Designing a minibinder against a cytosolic protein from Bacilli

The target was a cytosolic protein from Bacilli, or possibly one domain of it: MANRFVYYVDPTDHFNFKKADVSFKWFPGFSKEQKQKSIKELHQQFLNLNITDKLLEVSSKSEKSIGVKASAFNLKISTVKGHHLSVEQIFQSSKVYKKAGNQNYLLEEGYNSKEMKQKLREIDKDDYMIKYSSFHQDFPLEPKTLFYNWIYINALNQNEEVAKEILKYEAFTDIEFNPKRSFNCQAEACAIYVSLVKQKNLDEALKNIQTFESIVY

The starting binder was: QIESDLQSEETVVREVREAIRRQGRGSEDSREAPALLRALLEEGNQGAMFRLAALLEKMRRAQ

The predicted pose of the binder on its target:
Amino acid sequence: MANRFVYYVDPTDHFNFKKADVSFKWFPGFSKEQKQKSIKELHQQFLNLNITDKLLEVSSKSEKSIGVKASAFNLKISTVKGHHLSVEQIFQSSKVYKKAGNQNYLLEEGYNSKEMKQKLREIDKDDYMIKYSSFHQDFPLEPKTLFYNWIYINALNQNEEVAKEILKYEAFTDIEFNPKRSFNCQAEACAIYVSLVKQKNLDEALKNIQTFESIVY
Amino acid sequence: QIESDLQSEETVVREVREAIRRQGRGSEDSREAPALLRALLEEGNQGAMFRLAALLEKMRRAQ
Repeated sequence: MANRFVYYVDPTDHFNFKKADVSFKWFPGFSKEQKQKSIKELHQQFLNLNITDKLLEVSSKSEKSIGVKASAFNLKISTVKGHHLSVEQIFQSSKVYKKAGNQNYLLEEGYNSKEMKQKLREIDKDDYMIKYSSFHQDFPLEPKTLFYNWIYINALNQNEEVAKEILKYEAFTDIEFNPKRSFNCQAEACAIYVSLVKQKNLDEALKNIQTFESIVY
Repeated sequence: QIESDLQSEETVVREVREAIRRQGRGSEDSREAPALLRALLEEGNQGAMFRLAALLEKMRRAQ
């Protein structure tokens, strides 16, 4: 048995985003097939709660094309100079350490997100983060999910066709997210996005990071 | 220094002006860009920077 969160939007409570802690049968293994078995169990247990049947797995392991396209490894941020960078690349390269400083060079040198994570893991051994810095702006470390959700939701909003498909759903999972090991979850970001759109708060929330924090947190 | 030219205000202004020059002022996209630029520069609307980047890509592909 494993536990994962399901992040959802509650239309009976002003479209607020919520989460459910769901216990389900886990299928061990790294293959897409084994992950999809675990996803099916997670989804079935959430469906048994009778909250909504509009449920999407957002990860590279999703059976649905839209769930794969919305993964942080595949969802891209376009820059004014025409660069296309994944949410994951932006997130990892935005870390600023006390000793090692900013990590923006990782974008300039063309590292993929896996390579970035390897380099940053070595830095993490003898250093600590002091902020995020990206797009000529600094971002705080707290709330721990703030910067990731800001970046992801802006990326989703840039990608109108993906966003349109995401808005057909009311609940989201990410089988790769373990809340015991990490804080940042693309499924949570998707639920927040849907909540903001349904509440007609998206444009206001995206004006700046301070307004985003006050509306979402 | 590393991302200095990616989305600084100076870079945004330069890229918007260049895209309008290439596409012409009559297009719908070239008319939307000044409003987003005002939102960014005059109102401090940080989300407008991301929307401008998407709009610029659309304008470049139309050429």

Every structure and binding outcome described here was computed rather than measured.

The first step was R60Q, in the binder's third helix, and predicted binding was steady. The arginine had hydrogen-bonded to the backbone of target V80, while glutamine found no lasting contact, so that bond seemed dispensable. The starting design remained the parent, the best design so far.

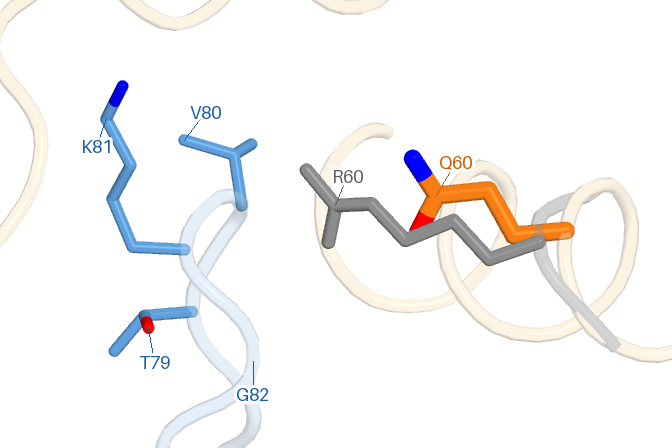
R60Q near target V80 and K81, with the old side chain gray, the new one orange and target residues blue. Dashes in these pictures mark polar contacts in a single prediction; only those that persist from model to model count as bonds in the text.

For N45H, in the loop before the third helix, binding was expected to rise. Both side chains rested against target K207, so the local contacts did not explain the gain. Farther away, binder D5 acquired hydrogen bonds to target T79 and the V80 backbone. This design became the parent.

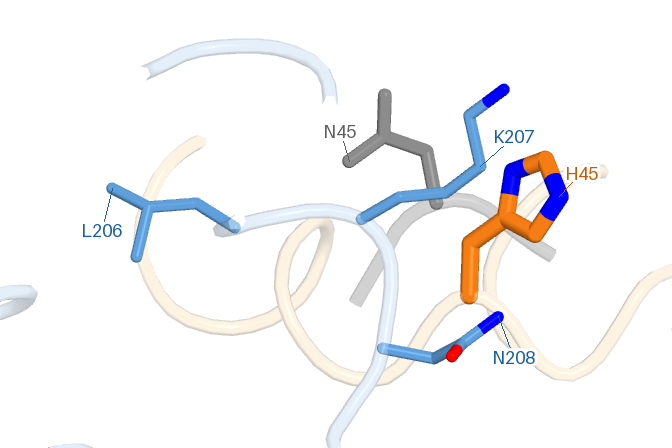
N45H beside target L206, K207 and N208.

Relative to that parent, L6K with E15R made a poorer predicted binder. In the binder's opening loop, L6 had packed against target I90 and F135 and paired its backbone with F135 and H136. Lysine kept none of this, plausibly because a charge suits that oily patch badly. In the first helix, R15 traded packing on target V80 and K81 for hydrogen bonds to their backbones, and the binder shifted position.

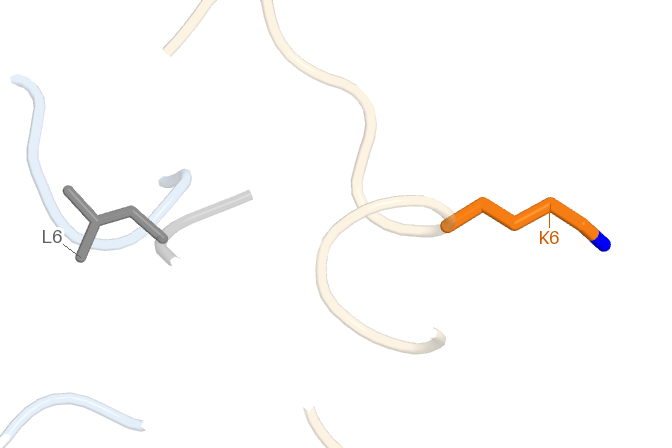
L6K, with the old binder laid onto the new pose and no target residue close enough to draw.

Introducing L6M with M49A brought a steep decline in predicted binding. Binder L6 and M49, the latter in the third helix, had both leaned on target F135, and the variant could not be placed reliably. Poorer cover for that aromatic ring was a possible cause.

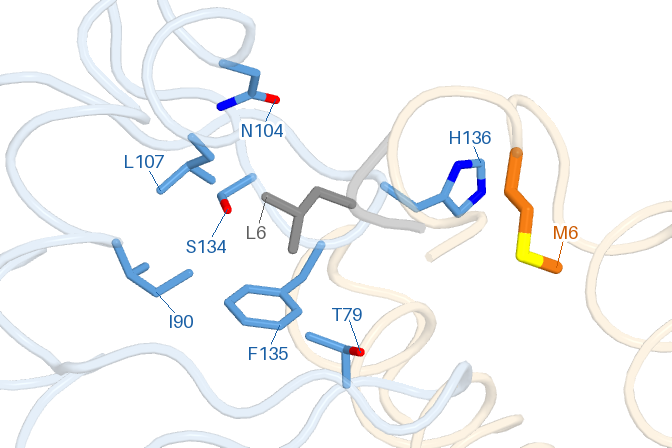
L6M, laid onto the parent's pose, near target I90, F135 and H136.

Next came M49E with F50M, and the computed verdict was a large loss. Binder E49 still touched target F135 and added a hydrogen bond to H136, but put a charge beside a nonpolar ring. Binder M50 retained the phenylalanine's contacts with target I77, F135, W150 and N154, but stopped packing against I151 and Q158. Either substitution could have been responsible.

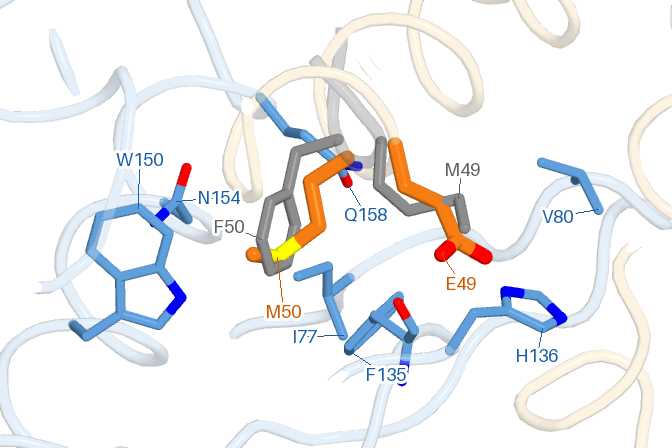
M49E and F50M among target I77, F135, H136 and W150.

For Q7E with A53M, predicted binding was about level. Loop position 7 gave up hydrogen bonds to target N104 and S133 and only grazed F135 and H136. In the third helix, methionine reached target F135 instead of alanine's site on S78 to V80. New contacts elsewhere may have compensated, and neither substitution was kept.

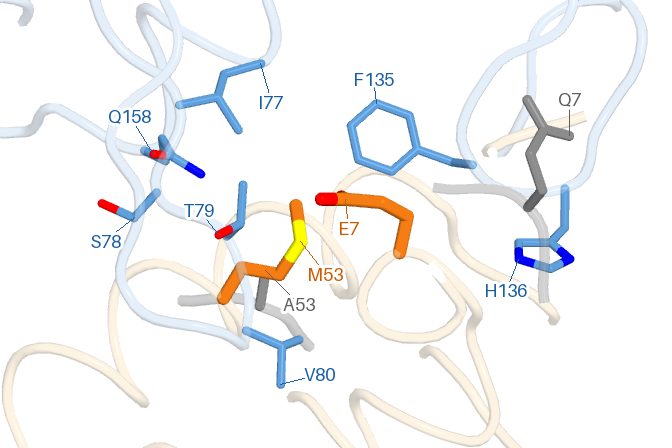
Q7E and A53M around target S78 to V80, F135 and H136.

For Q46M, at the start of the third helix, binding was expected to fall. Methionine preserved the packing on target Q137 and W150 and the backbone bond with K207, but lost contact with N208 and a hydrogen bond to the I209 backbone. The site seemed to prefer a polar amide.

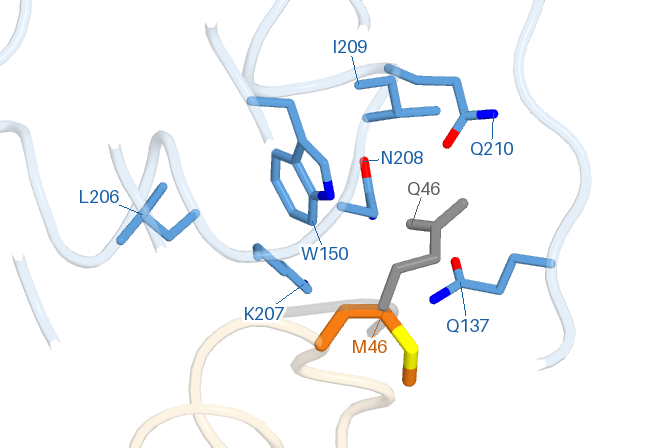
Q46M near target Q137, W150, N208 and I209.

E3L with L40F made a binder predicted to be equivalent to the parent. In the opening loop, leucine removed a negative charge near target E108 and touched L107, but gave up N104 and a backbone bond to E108, perhaps an even trade. In the second helix, L40 had only brushed target Q137, and F40 made no consistent contact. The parent stayed.

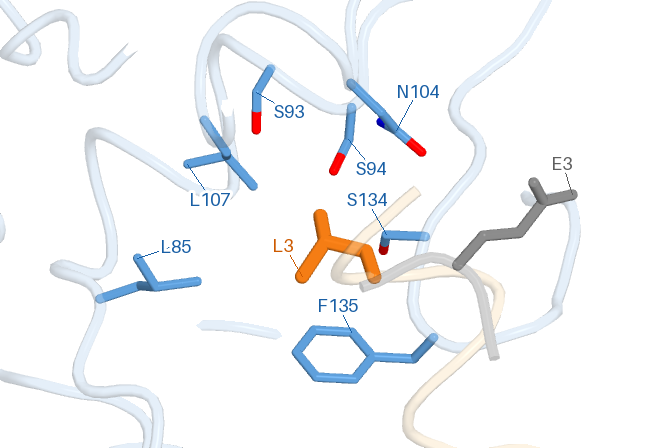
E3L near target N104 and L107, with the old binder laid onto the new pose.

Introducing E3V with A53V brought an improvement in predicted binding. Binder V3 lay against target E108 without glutamate's like charge, while V53 met the same target stretch as alanine, S78 to V80, with more nonpolar bulk. Less repulsion, a snugger fit or both may have helped. The pair was carried forward.

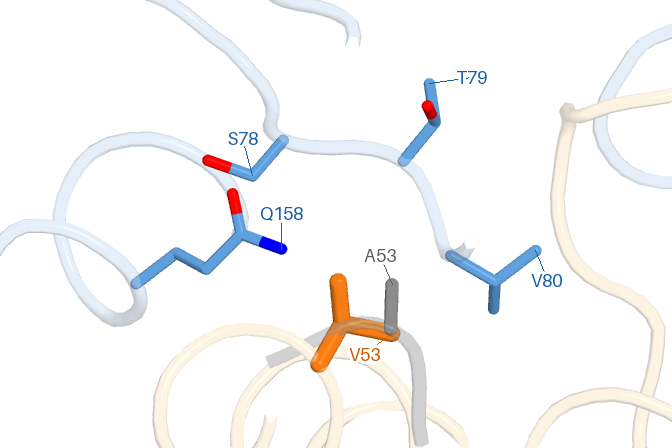
A53V beside target S78, T79 and V80.

Then came Q46M with V53A, and the computed verdict was a loss. Binder M46 kept its hold on target W150 and the K207 backbone, while A53 no longer reached target S78. Since Q46M had already hurt alone, the return to alanine could not be judged separately.

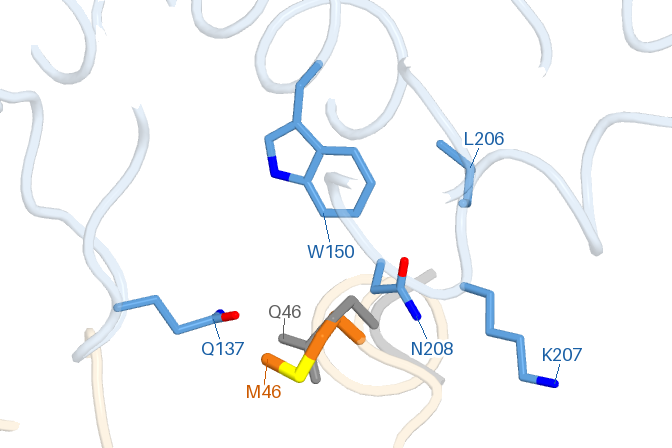
Q46M near target Q137, W150 and K207.

For R51E with V53A, predicted binding was much lower. In the third helix, R51 had touched target N157 and formed a salt bridge with E160, so reversing its charge probably turned attraction into repulsion. Position 53 shrank too, however, and no trustworthy arrangement of the complex emerged to separate the effects.

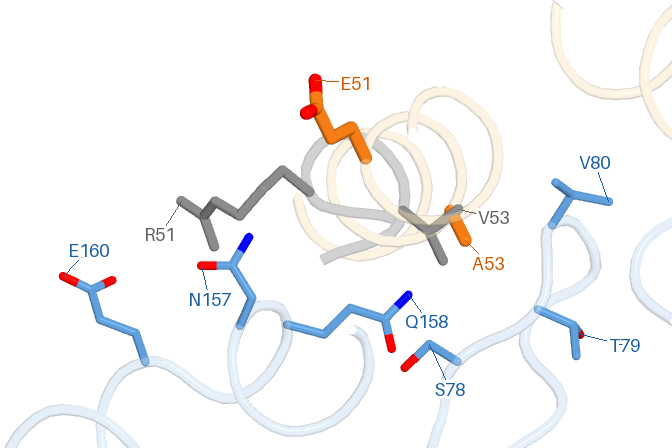
R51E and V53A with target S78 to V80, N157 and E160.

For H45I with F50M, binding was expected to fall sharply. Binder H45 had hydrogen-bonded to the backbone of target D203, and F50 had nestled against target I77, F135 and N154. The variant's placement was too uncertain to read new contacts. Both steps containing F50M had fared very badly, suggesting, without isolating it, a role for the aromatic ring.

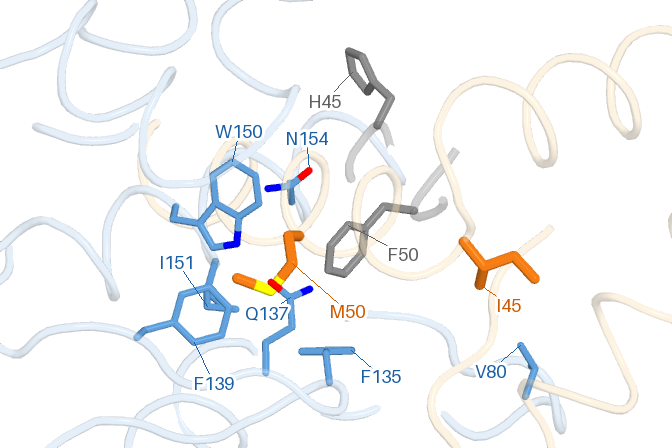
H45I and F50M, laid onto the parent's pose, with target F135, W150 and N154.

Relative to the parent, E43T with Q46D made a poorer predicted binder. Threonine removed the second helix's salt bridge to target K207. Binder D46 kept target W150 and the backbone bond with K207, but was shorter than glutamine and charged. Either the missing bridge or the aspartate could have carried the cost.

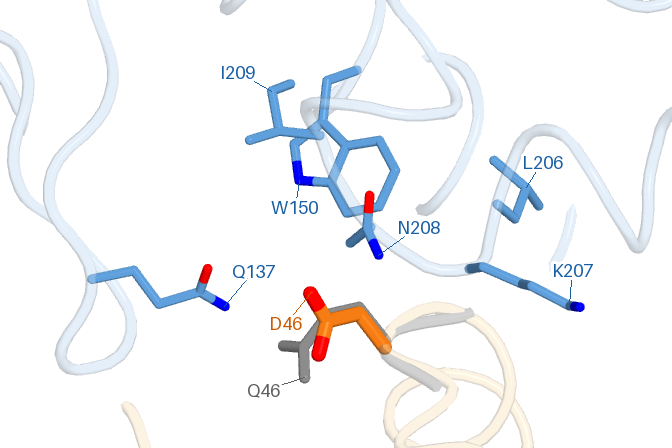
Q46D near target W150, K207 and N208.

Introducing S8N with T11M improved predicted binding. Loop residue N8 touched target H136 just as serine had. In the first helix, the longer methionine extended threonine's contact with target V80 to K81, plausibly burying more nonpolar surface. Binder S4, D5 and H45 also gained hydrogen bonds, and both substitutions entered the parent.

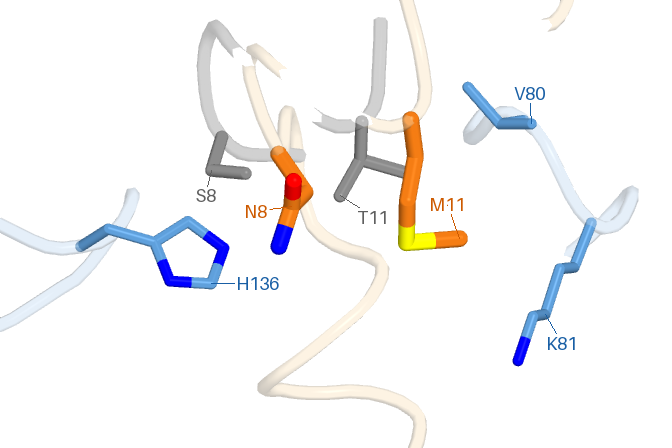
S8N and T11M beside target V80, K81 and H136.

Q46M was then tried alone on this parent, and the computed verdict was a loss. Glutamine had hydrogen-bonded to target Q137 and touched N208. Methionine merely rested on Q137 and let go of N208, again pointing to the value of the amide.

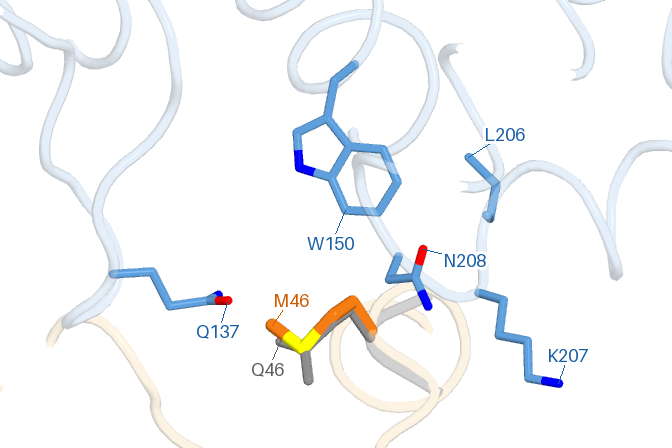
Q46M near target Q137, W150 and N208.

For L6M with Q46M, predicted binding was lower. Binder M6 kept target L85 and F135 but exchanged I90 for L107, and M46 again lacked the hydrogen bond to target Q137. Q46M alone could have accounted for the decline.

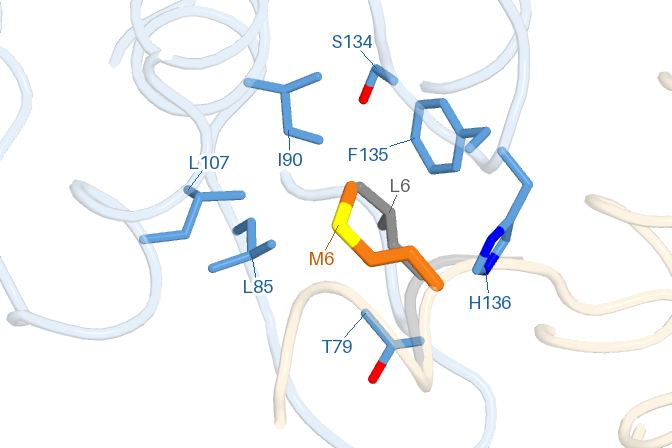
L6M among target L85, I90, L107 and F135.

For D5W with Q46I, binding was expected to fall. In the opening loop, D5 had hydrogen-bonded to target T79 and H83 and the backbones of V80 and K81, whereas tryptophan only lay against V80 and K81. Isoleucine lost the bond to target Q137. Both substitutions replaced specific polar contacts with plain packing, a likely reason for the drop.

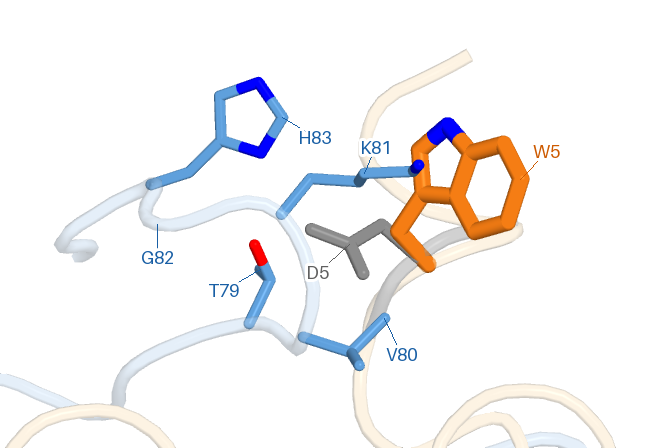
D5W beside target T79, V80, K81 and H83.

The best design overall carried E3V, S8N, T11M, N45H and A53V. It was predicted to bind far better than the starting design, with a confidently modelled interface.

Its sequence was: QIVSDLQNEEMVVREVREAIRRQGRGSEDSREAPALLRALLEEGHQGAMFRLVALLEKMRRAQ

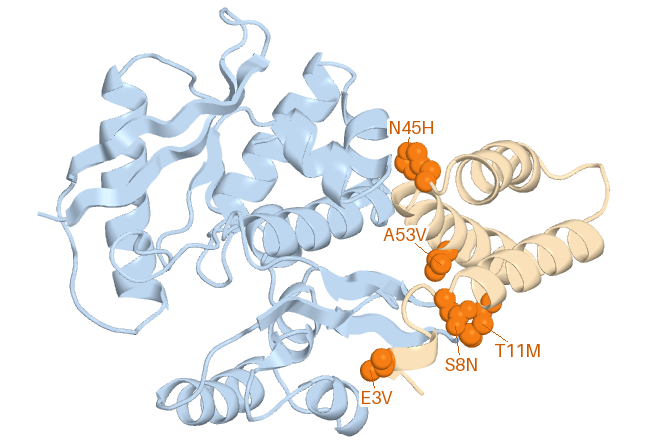
The final complex, with the target pale blue, the binder pale orange and side chains differing from the start as orange spheres.

So what did this target want? In the binder's opening loop, the predictions favored an aspartate at 5 to hydrogen-bond around target T79 to H83, and a leucine at 6 against target L85, I90 and F135. In and just before the third helix, they favored histidine at 45 beside target D203 and K207, glutamine at 46 by target Q137 and W150, an aromatic ring at 50 on target I77 and F135, and a positive charge at 51 facing target E160. Valines at 3 and 53 helped as a pair, as did asparagine at 8 with methionine at 11. Of all these preferences, only those at 45 and 46 rested on single substitutions.

The predictions argued most consistently against replacing binder Q46. With less certainty, because the substitutions came in pairs, they also disfavored a charge at binder position 6 or 49, a bulky ring at 5, methionine at 50, and giving up the salt bridges to target E160 and K207.